The binder, a nanobody, covers a patch of β-strands and adjoining loops on an avian Ig-like domain-containing protein, where aliphatic side chains lie among small polar residues and exposed backbone.

Target sequence: MFFLTILLFSYTQMSQQIQKTTANAKEMLSNPKLVPVQGTLNVVMKQNVTLSCLSQAGSPPVRYTLFKHNQQVSAVNRSDSTPALFTLTISSASDVGEYKCKAEYNSSSGGKYSNSLTFTLIEPISKPVLSSPTSQAKKGQNVTLSCFSENGSLPITYLFFKGKQSIPPQKTMQKREAAVIFLFLDSLSDFGTYKCKANNSFPNNSKYSNSFNFTLAGMNEKVTTVDKLGSHNIQNVLTMQVFSQIFCLWCSNYNFLNFKKKLKF

Starting nanobody: QVQLQESGGGLVQAGGSLRLSCAASGSISSIYSMGWYRQAPGKEREFVAAIYISGLILYRDSVKGRFTISRDNAKNTVYLQMNSLKPEDTAVYYCAAFGLSPGGTESYWGQGTQVTVSS

The predicted pose of the binder on its target:
């Protein structure tokens, strides 16, 4: 009777000390870190996303539990020190909500929660529209081209082309605004086909615009002779020059156009 | 198929420093994290430090403030600067790389380099 009471007391004291030591060790552990494997929180619909959760403390085994909006959605047991991986598919707007991971050791009560992650849904660009206020132009006229995608997540990068040749530099727009270039039309090759290409962070989402050509004005530039009394030829020339001066600015973005401009000096 | 080559291990007195290097070669475009793990005799392999493709860095609590992980993207090389070394840091240090491919996740490991800290 007395001897059995001593043994039970000693066992209880050891059990309580083990429990206390385990609780204290757990309280000292750093929080696990939840990280997107792709290196970004930018996602698209139907994307498979992988999250890495890694405890910065403790020894395996570790039970990792992924939560979305404080609801458990997945759990993984790790028997080594490598990260737990959680793969999920972005199928609806609710899937971009808050995620966090919990790390637990040796089935003790409680655990450590990670940082929270929230995804940003990236949307594809619309086909860009290439336009100009000037459709007919003369040799020696300054004109502009504008390229604009109405939809898609920012930033959007635009690159202009003359035929197959790019017209640097590319323009990255942080706001919903058209990219604009200025052109000096001096040779017949400058009246060829223009396009632009737009892209954003949405994968495989480069899109080309419509083609645009400036039409060489079909007017005879010798209307400066005896036609002064007629007046309507003068009005056509003034109309074209007003468009040129209002909408054409210095075209500094083209080595070819800059070279042609230097030759006019 | 990623190959990892460690270097820089050795014998050092307590309070000393070592710098480990890990060069990655092969099909490295899928690698999202590189880092260091260690295994002392009779113990399980444990996490030491990692650097993610985003630039995020993690440390084991016991090495925080003493060890520094860094990356040279041009050389595809990860470094571990180990300062204020203690005898309990004695282990084989493994470079690890973690990749994501269409077939799932992959882990790649170096052969390990011995670090011995004498008292």
């Amino acid at each position: 009777m007395f001897f059995l009471t001593i043994l039970l007391f000693s066992y209880t004291q050891m059990s309580q000390q083990i429990q206390k030591t385990t609780a204290n060790a757990k309280e000292m552990l750093s929080n696990p870190k939840l990280v997107p494997v792709q290196g970004t929180l930018n996602v698209v619909m139907k994307q498979n996303v992988t999250l890495s959760c890694l405890s910065q403390a403790g020894s395996p085994p570790v039970r990792y539990t992924l939560f979305k909006h404080n609801q458990q959605v997945s759990a993984v047991n790790r028997s080594d020190s490598t990260p737990a991986l959680f793969t999920l598919t972005i199928s609806s707007a609710s899937d971009v909500g808050e995620y966090k991971c919990k790390a637990e050791y040796n089935s003790s009560s409680g655990g450590k929660y990670s940082n929270s992650l929230t995804f940003t849904l990236i949307e594809p660009i619309s086909k860009p529209v290439l336009s100009s206020p000037t459709s007919q132009a003369k040799k020696g006229q300054n004109v502009t081209l504008s390229c604009f995608s109405e939809n898609g997540s920012l930033p959007i990068t635009y690159l202009f082309f003359k035929g197959k040749q790019s017209i640097p530099p590319q323009k990255t727009m942080q706001k919903r605004e058209a990219a604009v270039i200025f052109l000096f039309l001096d040779s017949l090759s400058d009246f060829g086909t223009y396009k632009c290409k737009a892209n954003n962070s949405f994968p495989n989402n480069s899109k080309y615009s419509n083609s645009f050509n400036f039409t060489l004005a079909g007017m005879n530039e010798k209307v400066t002779t005896v036609d002064k009394l007629g007046s309507h030829n003068i009005q056509n020339v003034l109309t074209m020059q007003v468009f040129s001066q209002i909408f054409c600015l210095w075209c500094s973005n083209y080595n070819f156009l800059n070279f042609k401009k230097k030759l006019k000096f | 198929q990623v190959q990892l080559q460690e270097s820089g291990g050795g014998l050092v007195q307590a309070g000393g420093s070592l710098r480990l290097s890990c060069a990655a070669s092969g099909s490295i475009s899928s690698i999202y994290s590189m880092g260091w793990y260690r295994q002392a005799p009779g113990k399980e392999r444990e996490f030491v430090a990692a650097i993610y493709i985003s630039g995020l860095i993690l440390y084991r609590d016991s090495v925080k403030g003493r060890f520094t992980i860094s990356r040279d993207n041009a050389k595809n090389t990860v470094y571990l600067q180990m300062n204020s070394l203690k005898p309990e840091d004695t282990a084989v240090y493994y470079c690890a790389a973690f990749g994501l491919s269409p077939g799932g996740t992959e882990s790649y490991w170096g052969q390990g380099t011995q670090v011995t800290v004498s008292s």

Residues are numbered sequentially along each chain, not by an antibody scheme, and belong to the binder unless labelled as target. At the start, CDR1 and CDR2 lie over target V35, V37 and their neighbours, CDR3 reaches target T82, P83 and L85, and the framework meets target L54, Q56 and S81. All structures and effects on binding are computational predictions rather than measurements. Each mutant is made from the best design so far, the incumbent, and compared with it.

## Mutant 1: positions 53 and 54

Together, I53->P and S54->T in CDR2 are predicted to weaken binding. I53 grazes the target loop from V37 to G39, and S54 rests on target G39. The mutant cannot be placed reliably; proline's rigidity or threonine's branching may disturb this fit.

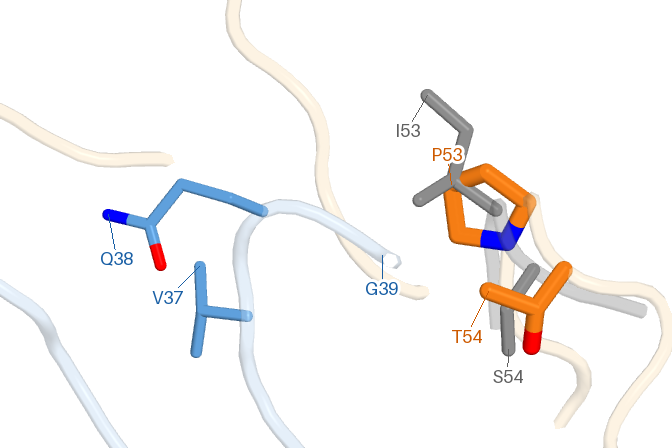
I53->P and S54->T overlaid on the incumbent's pose, with old side chains gray, new ones orange and target V37, Q38 and G39 blue. Here and below, any dashes link polar atoms that lie close in one sampled model; a bond that most other predictions lack is treated as absent in the text.

## Mutant 2: positions 98 and 100

The CDR3 pair F98->K and L100->H underperforms in silico and yields no dependable pose. F98 lies against target T82 and P83, and L100 against target V37 and T50. More polar replacements may suit these contacts poorly, though either edit could be responsible.

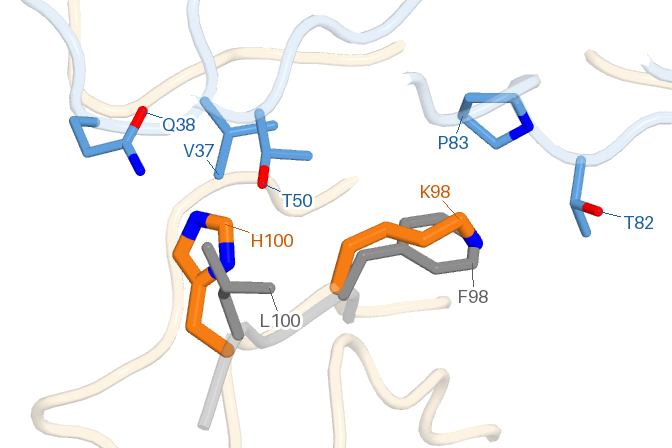
F98->K and L100->H on the incumbent's pose, near target V37, T50, T82 and P83.

## Mutant 3: positions 54 and 59

Combining S54->N and Y59->H in CDR2 is predicted to diminish binding. S54 touches target G39, while Y59 only brushes target Q56. Asparagine might crowd the target loop, but the mutant's placement is uncertain and the edits cannot be separated.

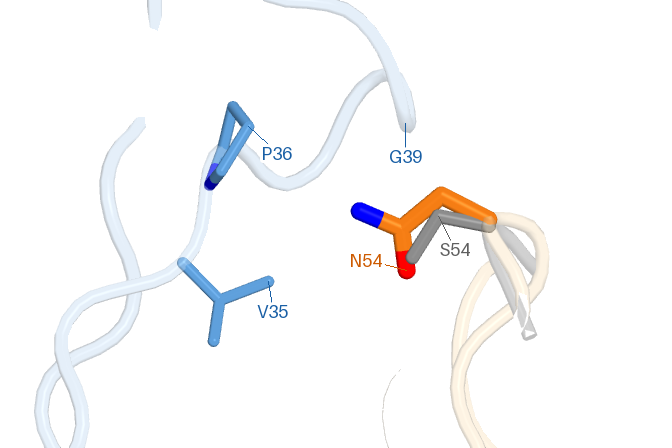
S54->N on the incumbent's pose, near target V35, P36 and G39.

## Mutant 4: position 32

Y32->S in CDR1 leaves predicted binding about the same and is not kept. Serine still touches target V37 and adds a hydrogen bond to its backbone. The binder shifts, however, and losses elsewhere, including the R45 backbone hydrogen bond to target S81, may offset that gain.

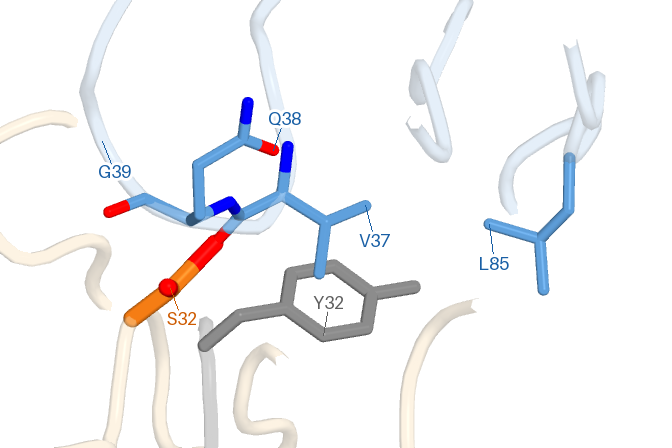
Y32->S with target V37, Q38, G39 and L85.

## Mutant 5: position 32

Y32->W is predicted to weaken binding. Tyrosine sits against target V37, whereas tryptophan gives no trustworthy pose. Since serine is tolerated, the double ring is plausibly too bulky.

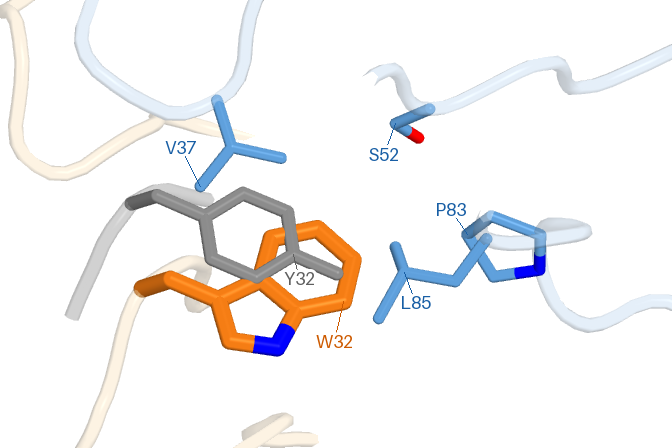
Y32->W with target V37, S52, P83 and L85.

## Mutant 6: positions 52 and 100

With Y52->N in CDR2 and L100->V in CDR3, the nanobody underperforms in silico. Y52 covers target V35 and hydrogen-bonds to target S52, while L100 reaches target V37 and T50. Shorter side chains may leave gaps, although there is no reliable pose to check.

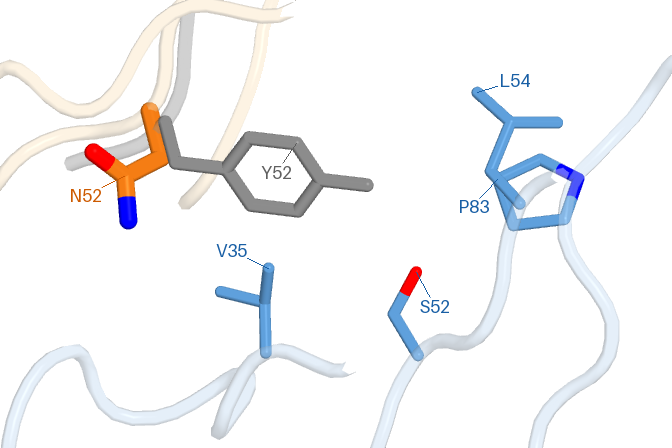
Y52->N on the incumbent's pose, near target V35, S52 and L54.

## Mutant 7: position 105

T105->Q in CDR3 is predicted to strengthen binding greatly, and this mutant replaces the start as the incumbent. Both residues contact target L85, but glutamine also hydrogen-bonds to the backbone of target P83, probably because its amide reaches farther than threonine's hydroxyl. The binder resettles, bringing Y52 onto target V37 as L100 leaves it.

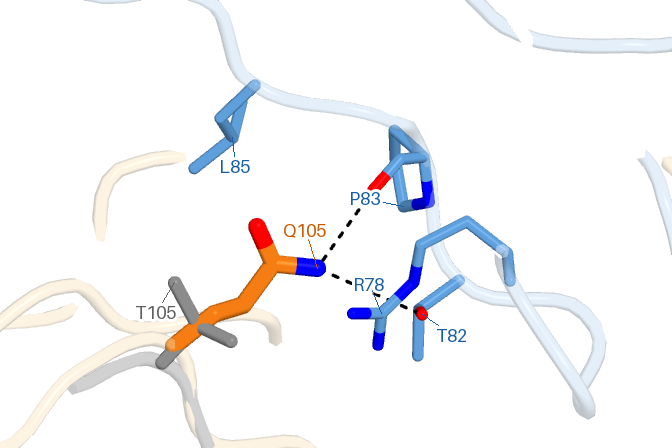
T105->Q near target R78, P83 and L85, with the previous binder overlaid on the new pose.

## Mutant 8: position 105

Q105->F is predicted to diminish binding sharply, and no convincing pose emerges. Phenylalanine could in principle lie against target L85, but its ring cannot replace glutamine's hydrogen bond to target P83, a likely reason for the loss.

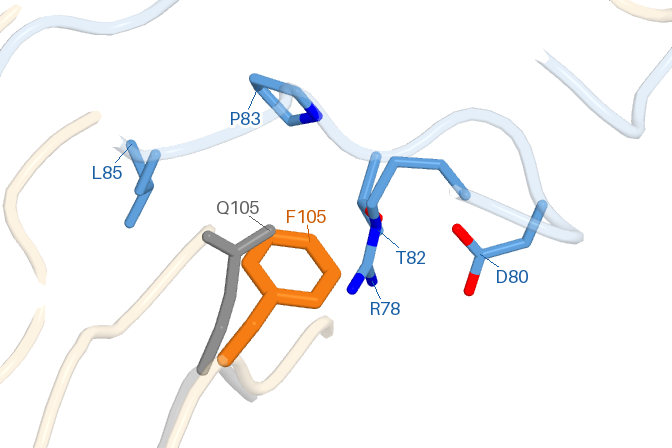
Q105->F on the incumbent's pose, near target R78, P83 and L85.

## Mutant 9: position 32

Y32->V performs on a par with the incumbent in silico and is not retained. Tyrosine leans on target V37 and L85, which valine scarcely reaches. New hydrogen bonds, from S54 to target G39 and from the Y59 backbone to target Q56, may compensate.

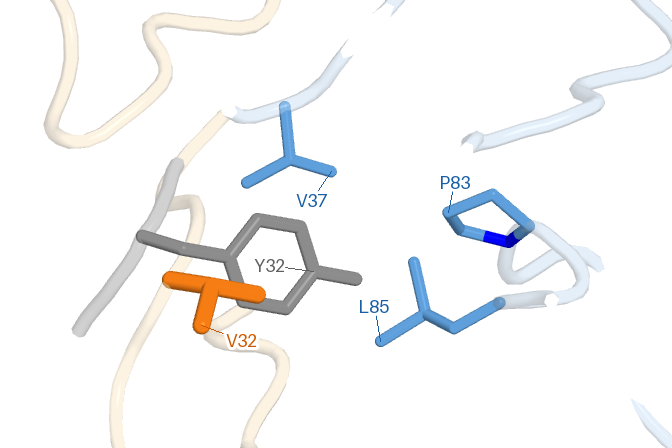
Y32->V with target V37, P83 and L85.

## Mutant 10: position 56

L56->Y in CDR2 makes little predicted difference, so leucine stays. Leucine skims target V35 and P36, while tyrosine settles more fully onto target V35. L58 loses its contact with that same valine, one of several exchanges suggesting that packing is merely redistributed.

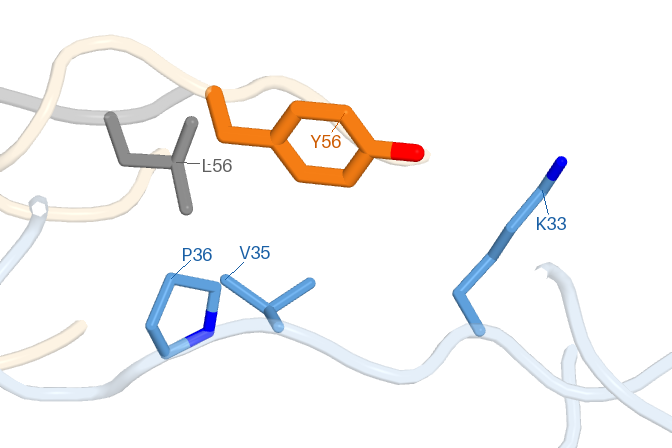
L56->Y with target K33, V35 and P36.

## Mutant 11: position 54

S54->T, this time alone, is predicted to weaken binding severely. In the incumbent, serine nestles against target Q38; with threonine, the binder cannot be positioned reliably. The hydroxyl remains, so the added methyl probably crowds the site or strains CDR2.

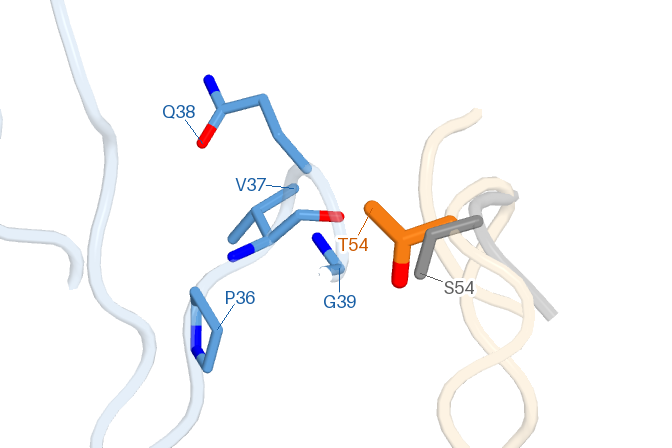
S54->T on the incumbent's pose, near target V37, Q38 and G39.

## Mutant 12: positions 32 and 98

Y32->N with F98->H roughly matches the incumbent in silico, and neither edit is carried forward. Asparagine keeps contact with target V37 but not target L85, and histidine's flat ring meets target T82 and P83 as phenylalanine's does. In the shifted pose, Y37 loses its hydrogen bond to target S81 while S54 gains one to target G39.

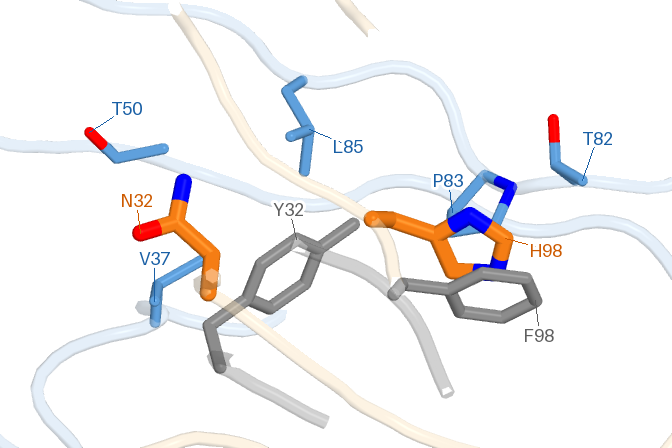
Y32->N and F98->H with target V37, T82, P83 and L85.

## Mutant 13: position 54

S54->L underperforms in silico. Both side chains touch target Q38, so the contacts do not explain the decline. Alongside the threonine result, it suggests a preference for a small residue here.

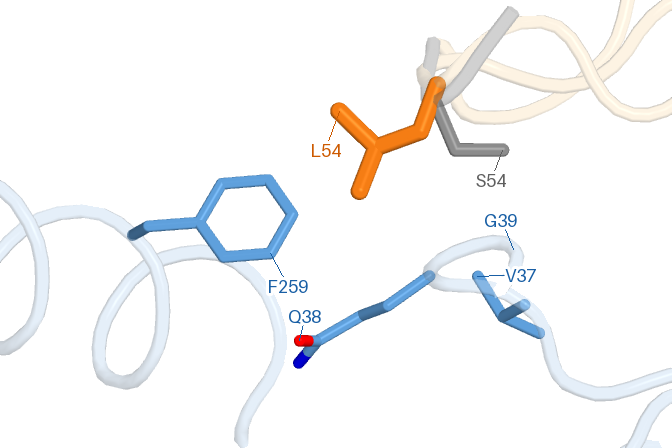
S54->L with target V37, Q38 and G39.

## Mutant 14: position 59

Y59->M leaves predicted binding essentially unchanged, and the incumbent stands. Glancing contacts with target K33 and Q56 give way to a hydrogen bond to the latter as the binder shifts. That bond uses the binder's backbone and also forms with tyrosine in other mutants, so it does not require methionine.

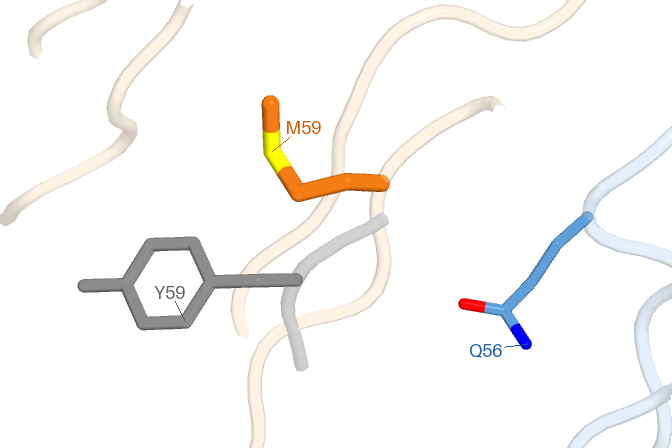
Y59->M with target Q56.

## Mutant 15: positions 32 and 57

Y32->L in CDR1 and I57->L in CDR2 are together predicted to boost binding, and both enter the incumbent. L32 keeps the nonpolar contact with target V37 but gives up target L85, while residue 57 has no consistent target contact before or after. Elsewhere, I53 closes onto target V37 and Q105 adds a hydrogen bond to the backbone of target L85. These gains may outweigh losses such as the D61 salt bridge to target K33, but neither edit can be credited alone.

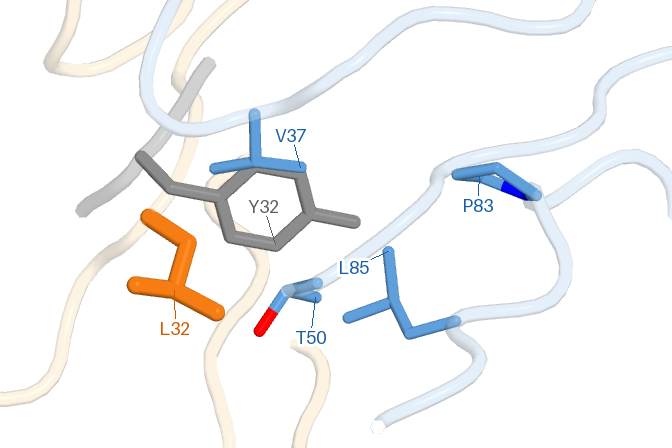
Y32->L with target V37, T50, P83 and L85.

## Mutant 16: position 33

S33->L in CDR1 outperforms the incumbent in silico and is adopted. Serine makes no lasting target contact, and leucine only brushes target P83 and L85. Such light contact hardly explains the gain; leucine may fill spare space or steady the neighbouring binder loops.

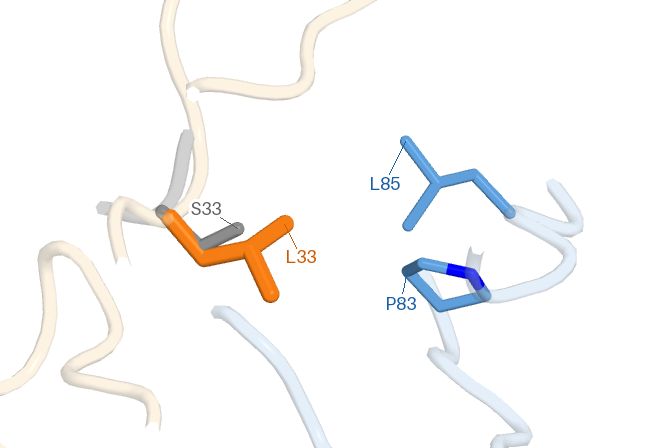
S33->L with target P83 and L85.

## Mutant 17: position 105

Q105->Y is predicted to weaken binding greatly, leaving no credible pose. Glutamine lies against target R78 and L85 and hydrogen-bonds to the backbone of target P83 and L85. Despite its hydroxyl, tyrosine is probably too rigid and bulky to mimic an amide that both donates and accepts hydrogen bonds.

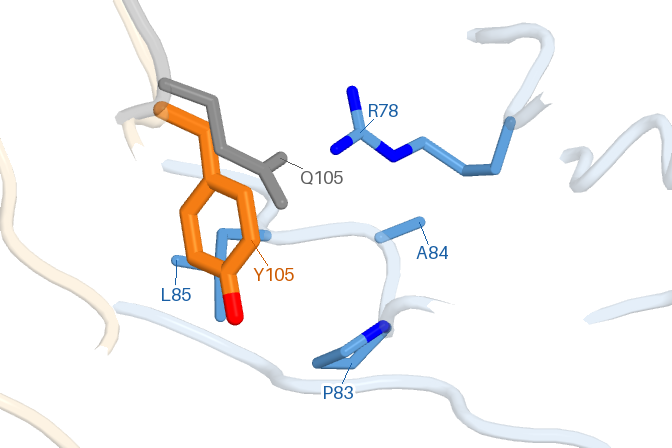
Q105->Y on the incumbent's pose, near target R78, P83, A84 and L85.

## The resulting design

The best design overall is mutant 16, carrying Y32->L, S33->L, I57->L and T105->Q. It far outperforms the start in silico, and its interface is predicted with confidence.

Final nanobody: QVQLQESGGGLVQAGGSLRLSCAASGSISSILLMGWYRQAPGKEREFVAAIYISGLLLYRDSVKGRFTISRDNAKNTVYLQMNSLKPEDTAVYYCAAFGLSPGGQESYWGQGTQVTVSS

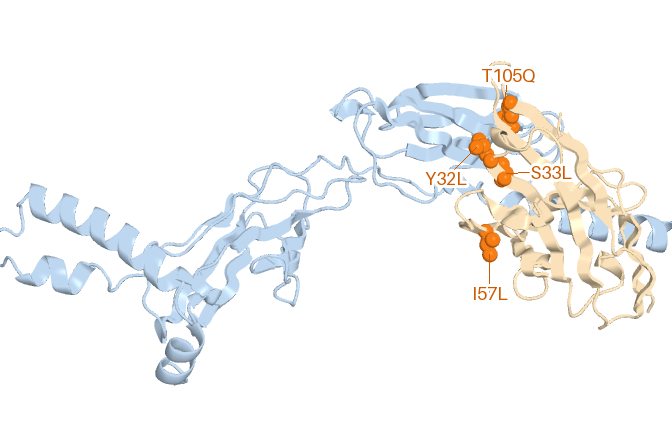
The final complex, with the target pale blue, the binder pale orange and side chains that differ from the start as orange spheres.

Against this target, the predictions favor nonpolar packing combined with hydrogen bonds to exposed backbone. The clearest preferences are glutamine at 105, whose amide reaches target P83 and L85, and serine at 54, whose small side chain fits beside target V37 and Q38. Leucine is favored at 33, and at 32 and 57 as a pair, although position 32 accepts several side chains.

The modelled interface also rests on Y52, L56 and L58 along the target surface around V35 and L54, and on F98 and L100 over target T82, P83 and L85. Tyrosine is tolerated at 56, as is histidine at 98 alongside Y32->N. Framework residues including Y37, R45, F47 and D61 add contacts, but their preferences are untested.

The predictions argue against aromatic rings at 105, larger or branched residues at 54, and tryptophan at 32. More tentatively, because these edits appear only in pairs, they discourage proline at 53, lysine at 98, histidine at 59 or 100, and shortening Y52 or L100.